User: What surface does this nanobody cover on its target, galactosyldiacylglycerol synthase from a Gemmatimonadota bacterium?

Target sequence: MIELSDKNTNQPLGTIDDGELRFLVNELEEESETDRDYYVNADTIDMLEADGAPVSLITLFRRILGSQAEEGLEIKWRRV

Starting nanobody: QVQLVESGGGLVRTGGSLRLSCAASGSDPRIQFAKWYRQAPGLQREWIATIYRGGVAKYASSVEGRFTGSRENEETVYLYLNNLEPEDTAVYYCEVFLFKQRQYYWGQGTQVTVSS

Computed backbone of the complex, before any changes:
Amino acid sequence: MIELSDKNTNQPLGTIDDGELRFLVNELEEESETDRDYYVNADTIDMLEADGAPVSLITLFRRILGSQAEEGLEIKWRRV
Amino acid sequence: QVQLVESGGGLVRTGGSLRLSCAASGSDPRIQFAKWYRQAPGLQREWIATIYRGGVAKYASSVEGRFTGSRENEETVYLYLNNLEPEDTAVYYCEVFLFKQRQYYWGQGTQVTVSS
Repeated sequence: MIELSDKNTNQPLGTIDDGELRFLVNELEEESETDRDYYVNADTIDMLEADGAPVSLITLFRRILGSQAEEGLEIKWRRV
Repeated sequence: QVQLVESGGGLVRTGGSLRLSCAASGSDPRIQFAKWYRQAPGLQREWIATIYRGGVAKYASSVEGRFTGSRENEETVYLYLNNLEPEDTAVYYCEVFLFKQRQYYWGQGTQVTVSS
């Protein structure tokens, strides 16, 4: 089980499975560095959806961002 | 330091074609996604296309079927303008979001002029 949290506040944001994590990592991770944090805004979500992200991942991110969709959010993940 | 440059504009006849280029250079200028806009004199900037990391593109209805976006590589995207009409005359801008910088960058624009 993978827990997502707000990087700045450490508030929990929800959980994802390993398949969702692999998709997220493949789309947002830089080639030479393994960061466990990502910047996500409305454009990021649209990109993930266009590239075939699981619907559950997209639904979760849209809920997490809510009214902050244009401003965006830095999220981090950890295995629990 | 990152620079973003659009190029490929010019003067063409109605029905003609152009290829616009949007190239990022400098320190780690890898493009996560790119958006194309245009602005005719005296009008508001208009979104026309978005090209995502995987190469999928979305288009405004005004250009769908005539314009095609693609990626050359992680640092360069193209916009192919086909079947151009005088109403397509504008300065075309590229806005990119870069991976490492996690910021948006704009180019200076490239002029497209379509004559009858």

Advisor: It covers an acidic patch of helices, strands and loops, including target E27, E30, D37 and D43, with hydrophobic footholds at L28, Y39 and M47. All structures and outcomes here are computed predictions, not laboratory measurements. Numbering runs sequentially along each chain, without an antibody scheme.

User: Would R53K with F99L be expected to raise or lower binding?

Advisor: Raise it, most likely. In binder CDR2, R53 hydrogen-bonds to the backbone of target E27, whereas lysine rests against that residue. In CDR3, leucine lies against target E30, where phenylalanine met L28. Binder R102 gains a salt bridge to target E30, perhaps because the smaller leucine leaves room. Both substitutions enter the working design, though neither can be credited alone.

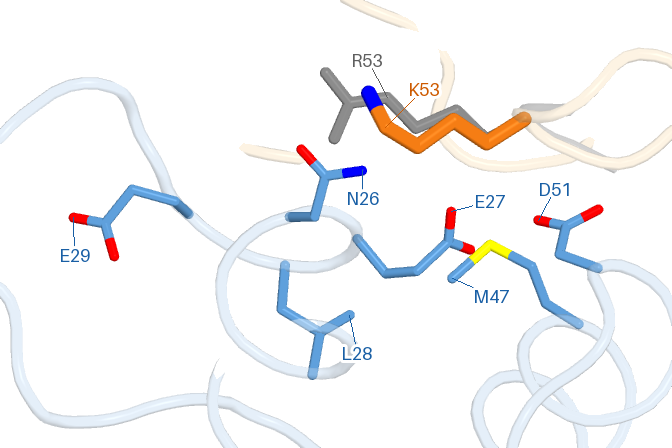
R53K near target E27 and L28, with the old side chain gray, the new one orange and target residues blue. The close-ups each come from a single predicted structure, whose polar contacts are dashed; the discussion ignores those that don't recur across predictions.

User: Is the target bound less tightly after K58Y and Y104W?

Advisor: Yes, far less tightly in the prediction, with no reliable placement of the nanobody. Binder K58 in CDR2 has no lasting target contact, but Y104 in CDR3 hydrogen-bonds to target N41 and D43. Tryptophan lacks its hydroxyl, making that substitution the likelier culprit.

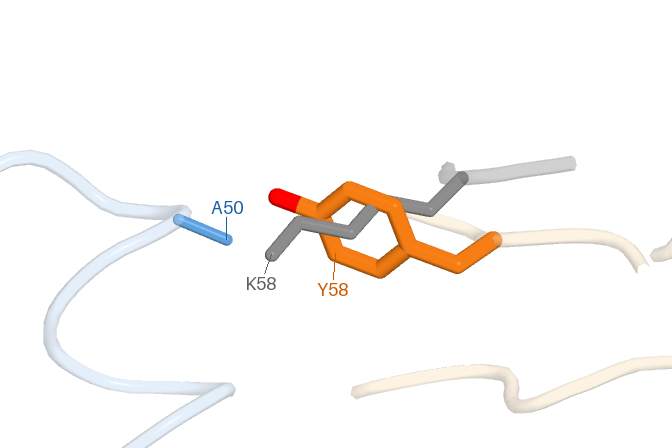
K58Y with target A50.

User: Are Q32L and R102K predicted to improve on the working design?

Advisor: No, they come out roughly equal, and are not kept. In CDR1, leucine touches target M47 as glutamine does. Lysine at binder 102 retains the salt bridges to target E30 and E74 and the contact with Y39. It loses arginine's bonds to target D37 and its contact with Y38, but also escapes the like charge of K7, which may compensate.

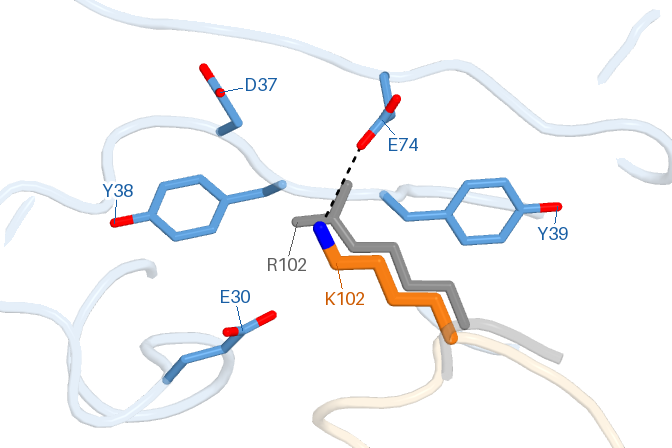
R102K among target E30, D37, Y38, Y39 and E74.

User: Does binding get worse or better with Y52K and R102S?

Advisor: Much worse, most likely, and the model settles on no arrangement. Binder Y52 in CDR2 lies across target D46, M47 and A50, and lysine lacks its flat ring. Serine has neither the reach nor the charge for R102's salt bridges. Either loss could be responsible.

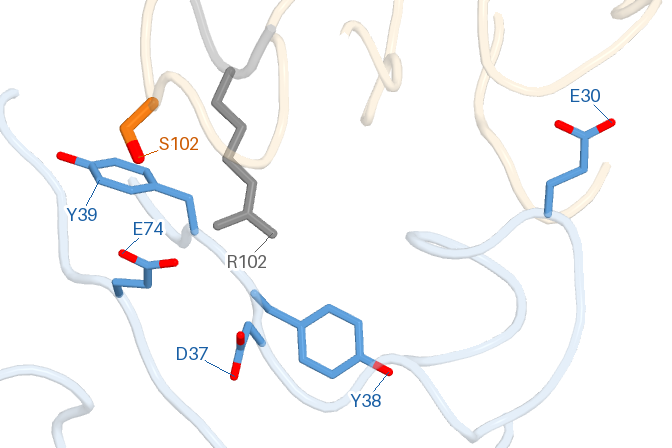
R102S with target E30, D37 and E74.

User: Should Y52H with G54T raise or lower binding?

Advisor: Lower it sharply, by the prediction, leaving no dependable pose. Histidine offers the target helix a smaller, more polar ring. Binder G54 hydrogen-bonds through its backbone to target D51, and a branched threonine may not suit that turn.

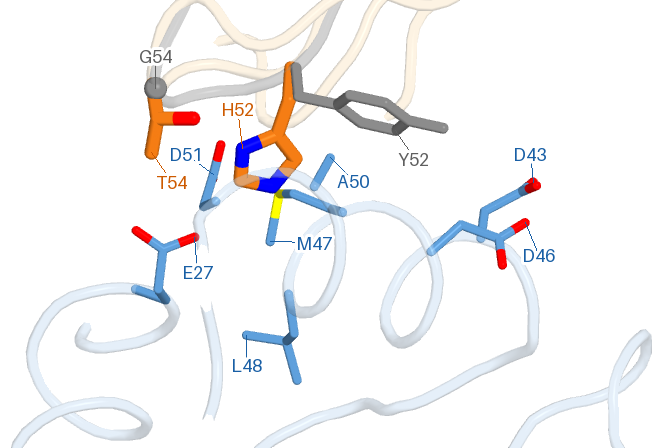
Y52H and G54T laid onto the earlier design's pose, near target M47, A50 and D51.

User: Does the grip loosen after F33I and Y52L?

Advisor: Yes, it is predicted to loosen greatly, and the docking becomes uncertain. Binder F33 in CDR1 rests on target D43 and M47, the same helix that Y52 covers. Both replacements are hydrophobic, which suggests that ring shape matters at one or both positions.

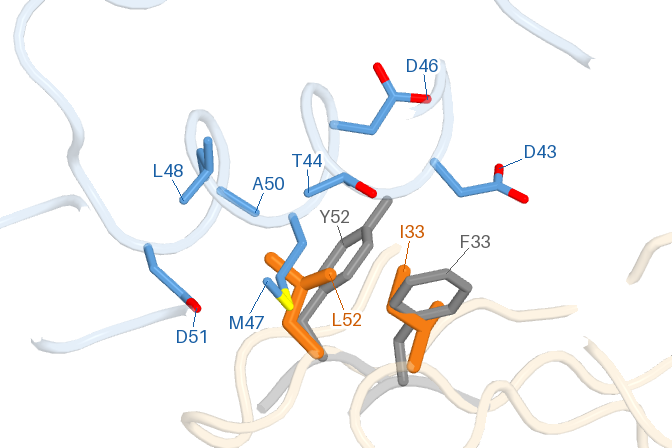
F33I and Y52L laid onto the earlier design's pose, near target D43, D46 and M47.

User: Is K53T with L99W a predicted improvement?

Advisor: No, a large step backward. Threonine gives up lysine's contact with target E27 and only grazes M47. Tryptophan reaches target L28 as well as E30, but binder Q32 and F33 lose M47, and binder G54 loses its bond to D51. The bulky ring, the shortened side chain or both may shift the nanobody off the helix.

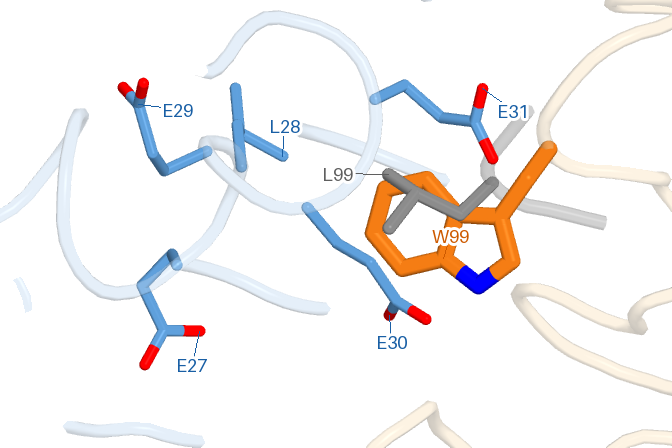
L99W beside target L28 and E30.

User: Is binding better or worse with Y52D and Y104L?

Advisor: Far worse, most likely, with no trustworthy complex. Aspartate replaces a packing ring with negative charge near target D46 and D51, while leucine cannot hydrogen-bond to target N41 and D43. Both are plausible causes.

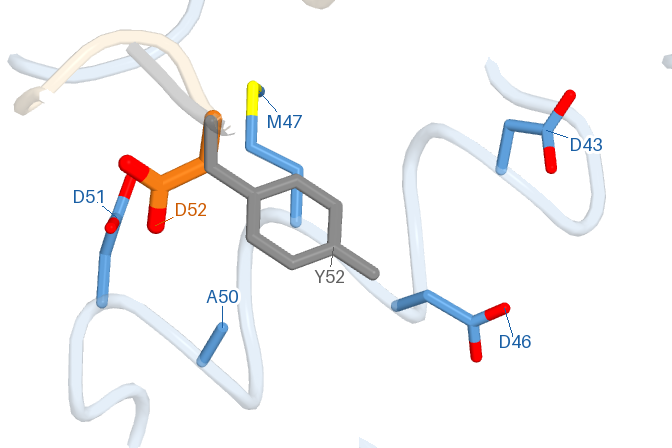
Y52D laid onto the earlier design's pose, near target D46, M47 and D51.

User: Would L99F with R102K be expected to raise or lower binding?

Advisor: Lower it, most likely. Phenylalanine trades target E30 for L28. Lysine forms salt bridges to target D35 and E74 and keeps the bond to D37's backbone, but loses the bridges to E30 and D37 and the packing on Y38 and Y39. Binder G54 also lets go of target D51. R102K is tolerated alongside Q32L, so its effect may depend on its partner, or L99F may carry the cost.

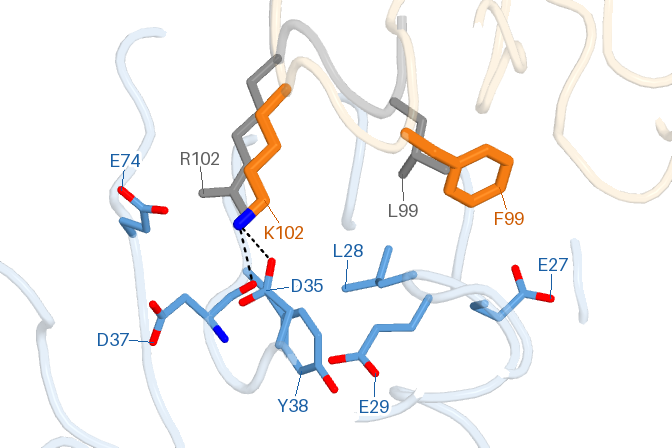
R102K and L99F with target L28, D35, D37 and E74.

User: Is the target held less tightly after R30Y and F33E?

Advisor: Yes, much less tightly according to the model, which cannot place the nanobody with confidence. Tyrosine removes the salt bridge from binder R30, in CDR1, to target E31. Glutamate replaces the ring lying on target D43 and M47 with a charge that D43 probably repels.

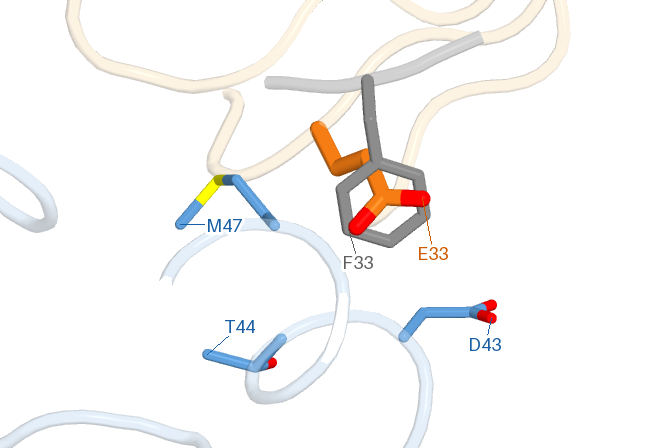
F33E near target D43, T44 and M47.

User: Do F33I and Y104L improve on the working design?

Advisor: No, they are a large predicted setback, without a clear binding mode. Both binder positions meet target D43, so it stands to lose a packing ring and a hydrogen-bonding hydroxyl together.

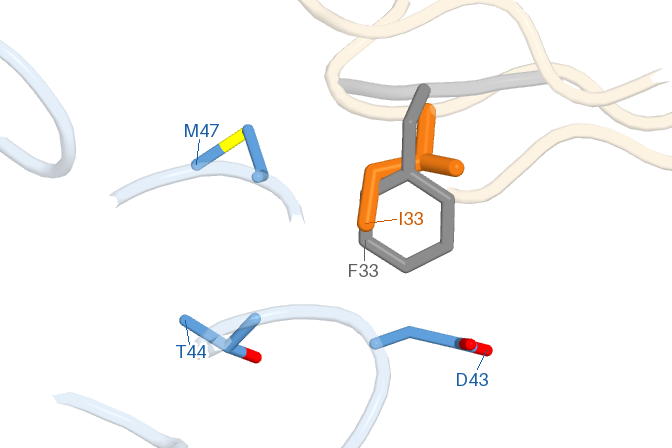
F33I beside target D43, T44 and M47.

User: Does binding get worse or better with V56P and A57V?

Advisor: Better, most likely. Proline touches target A50 as valine does, and binder 57 has no consistent target contact before or after. The only new proximity, binder D28 near target E31, pairs like charges, so the contacts do not explain the gain. Proline may stiffen CDR2 in a useful shape. Both substitutions join the working design.

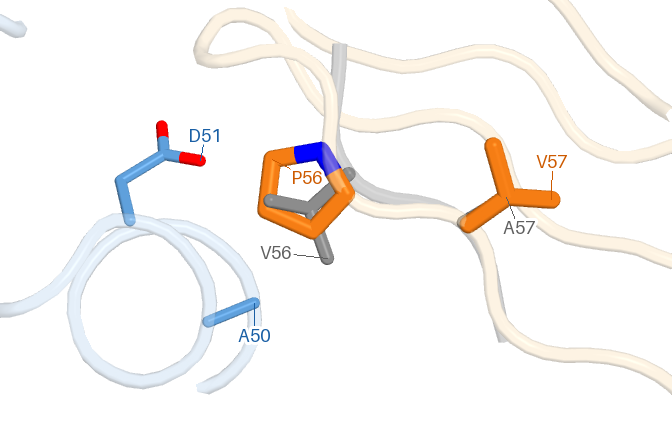
V56P and A57V near target A50 and D51.

User: Should P56V with R102K raise or lower binding?

Advisor: Lower it substantially, the model suggests. Valine still meets target A50, but lysine keeps only target Y39 and E74, losing E30, D37 and Y38. Binder K53 loses a contact with target M47, and binder D28 leaves target E31. Looser CDR2 geometry and reduced charge pairing could both contribute.

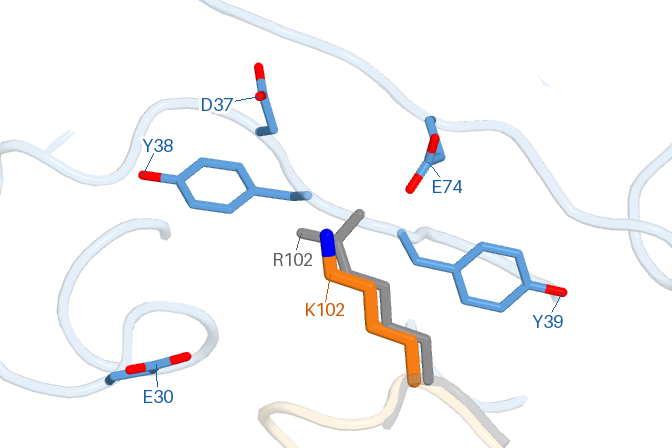
R102K with target E30, D37, Y39 and E74.

User: Is the target bound less tightly after F33Y and L99F?

Advisor: Yes, far less tightly in the prediction. Tyrosine keeps phenylalanine's contacts with target D43 and M47. Binder L99 now touches both target L28 and E30, while phenylalanine reaches only L28. So small a difference hardly explains the drop, though the added hydroxyl may fit poorly.

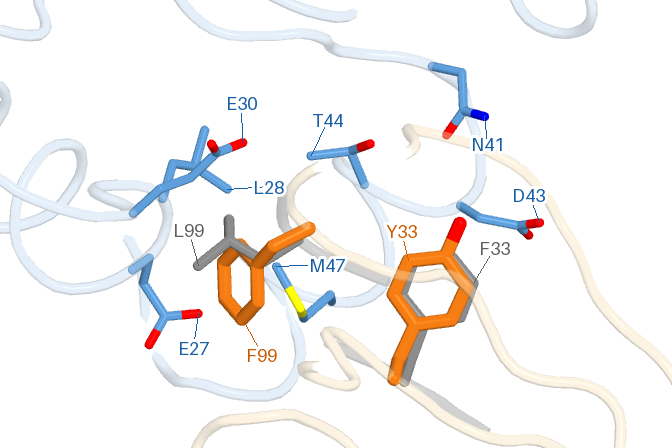
F33Y and L99F with target L28, E30, D43 and M47.

User: Are Y52R and K53Y a predicted improvement?

Advisor: No, a major step backward, with no credible pose. The ring over target D46, M47 and A50 gives way to arginine, and the lysine against target E27 and M47 to a ring. Net charge is unchanged, suggesting that placement matters.

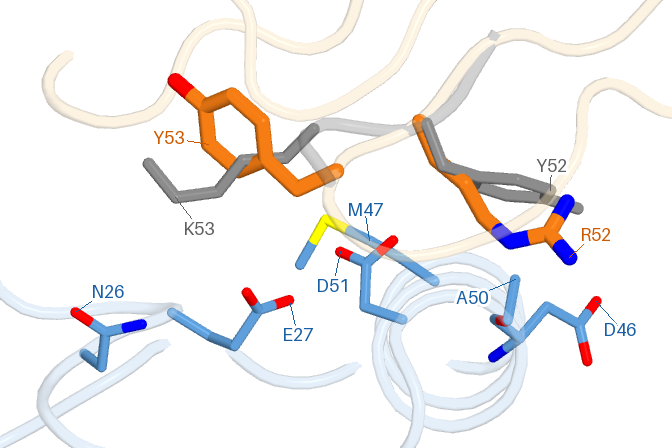
Y52R and K53Y laid onto the earlier design's pose, near target E27, D46 and M47.

User: Is binding better or worse with Y52W and K53A?

Advisor: Much worse, most likely, and the nanobody's position is unresolved. Tryptophan is aromatic but may be too large for tyrosine's place on the target helix. Alanine drops lysine's charge and its reach to target E27 and M47.

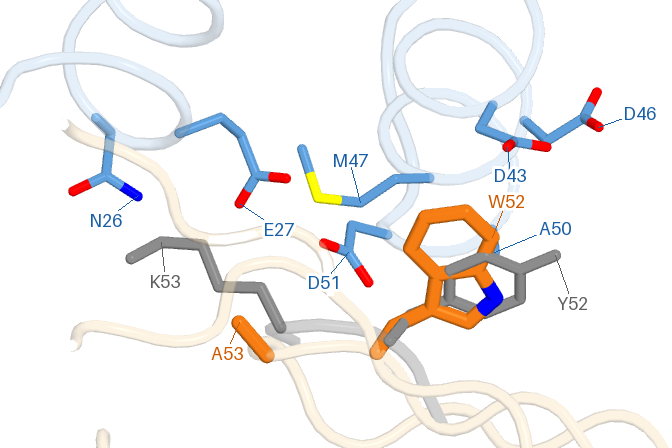
Y52W and K53A laid onto the earlier design's pose, near target E27, M47 and A50.

User: Which design comes out best overall?

Advisor: The one carrying R53K, F99L, V56P and A57V. It is predicted to bind far better than the start, with moderate confidence in its interface.

Final nanobody: QVQLVESGGGLVRTGGSLRLSCAASGSDPRIQFAKWYRQAPGLQREWIATIYKGGPVKYASSVEGRFTGSRENEETVYLYLNNLEPEDTAVYYCEVFLLKQRQYYWGQGTQVTVSS

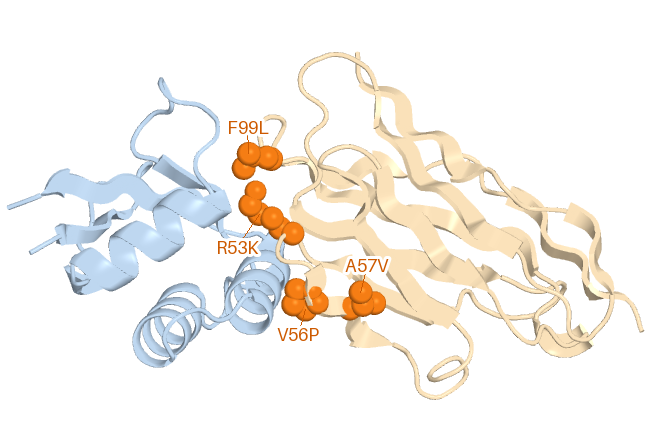
The final complex, with the target pale blue, the binder pale orange and side chains that differ from the start as orange spheres.

User: What does this target want from a binder?

Advisor: The predictions favor covering the target's D43 to D51 stretch with binder rings F33 and Y52, flanked by flexible K53, small G54 and rigid P56, the last accompanied by V57. Binder Y104 supplies a hydroxyl for target N41 and D43, and binder K35 a positive charge for D43. At binder 102, arginine spans target E30, D37 and E74, while lysine holds up in only one pairing. At binder 99, the predictions favor leucine against target L28 and E30.

They argue against aromatic bulk at binder 99, added negative charge facing this acidic surface, and replacing the rings at binder 33, 52 or 104. Every step changes two residues, so these preferences remain inferences from pairs.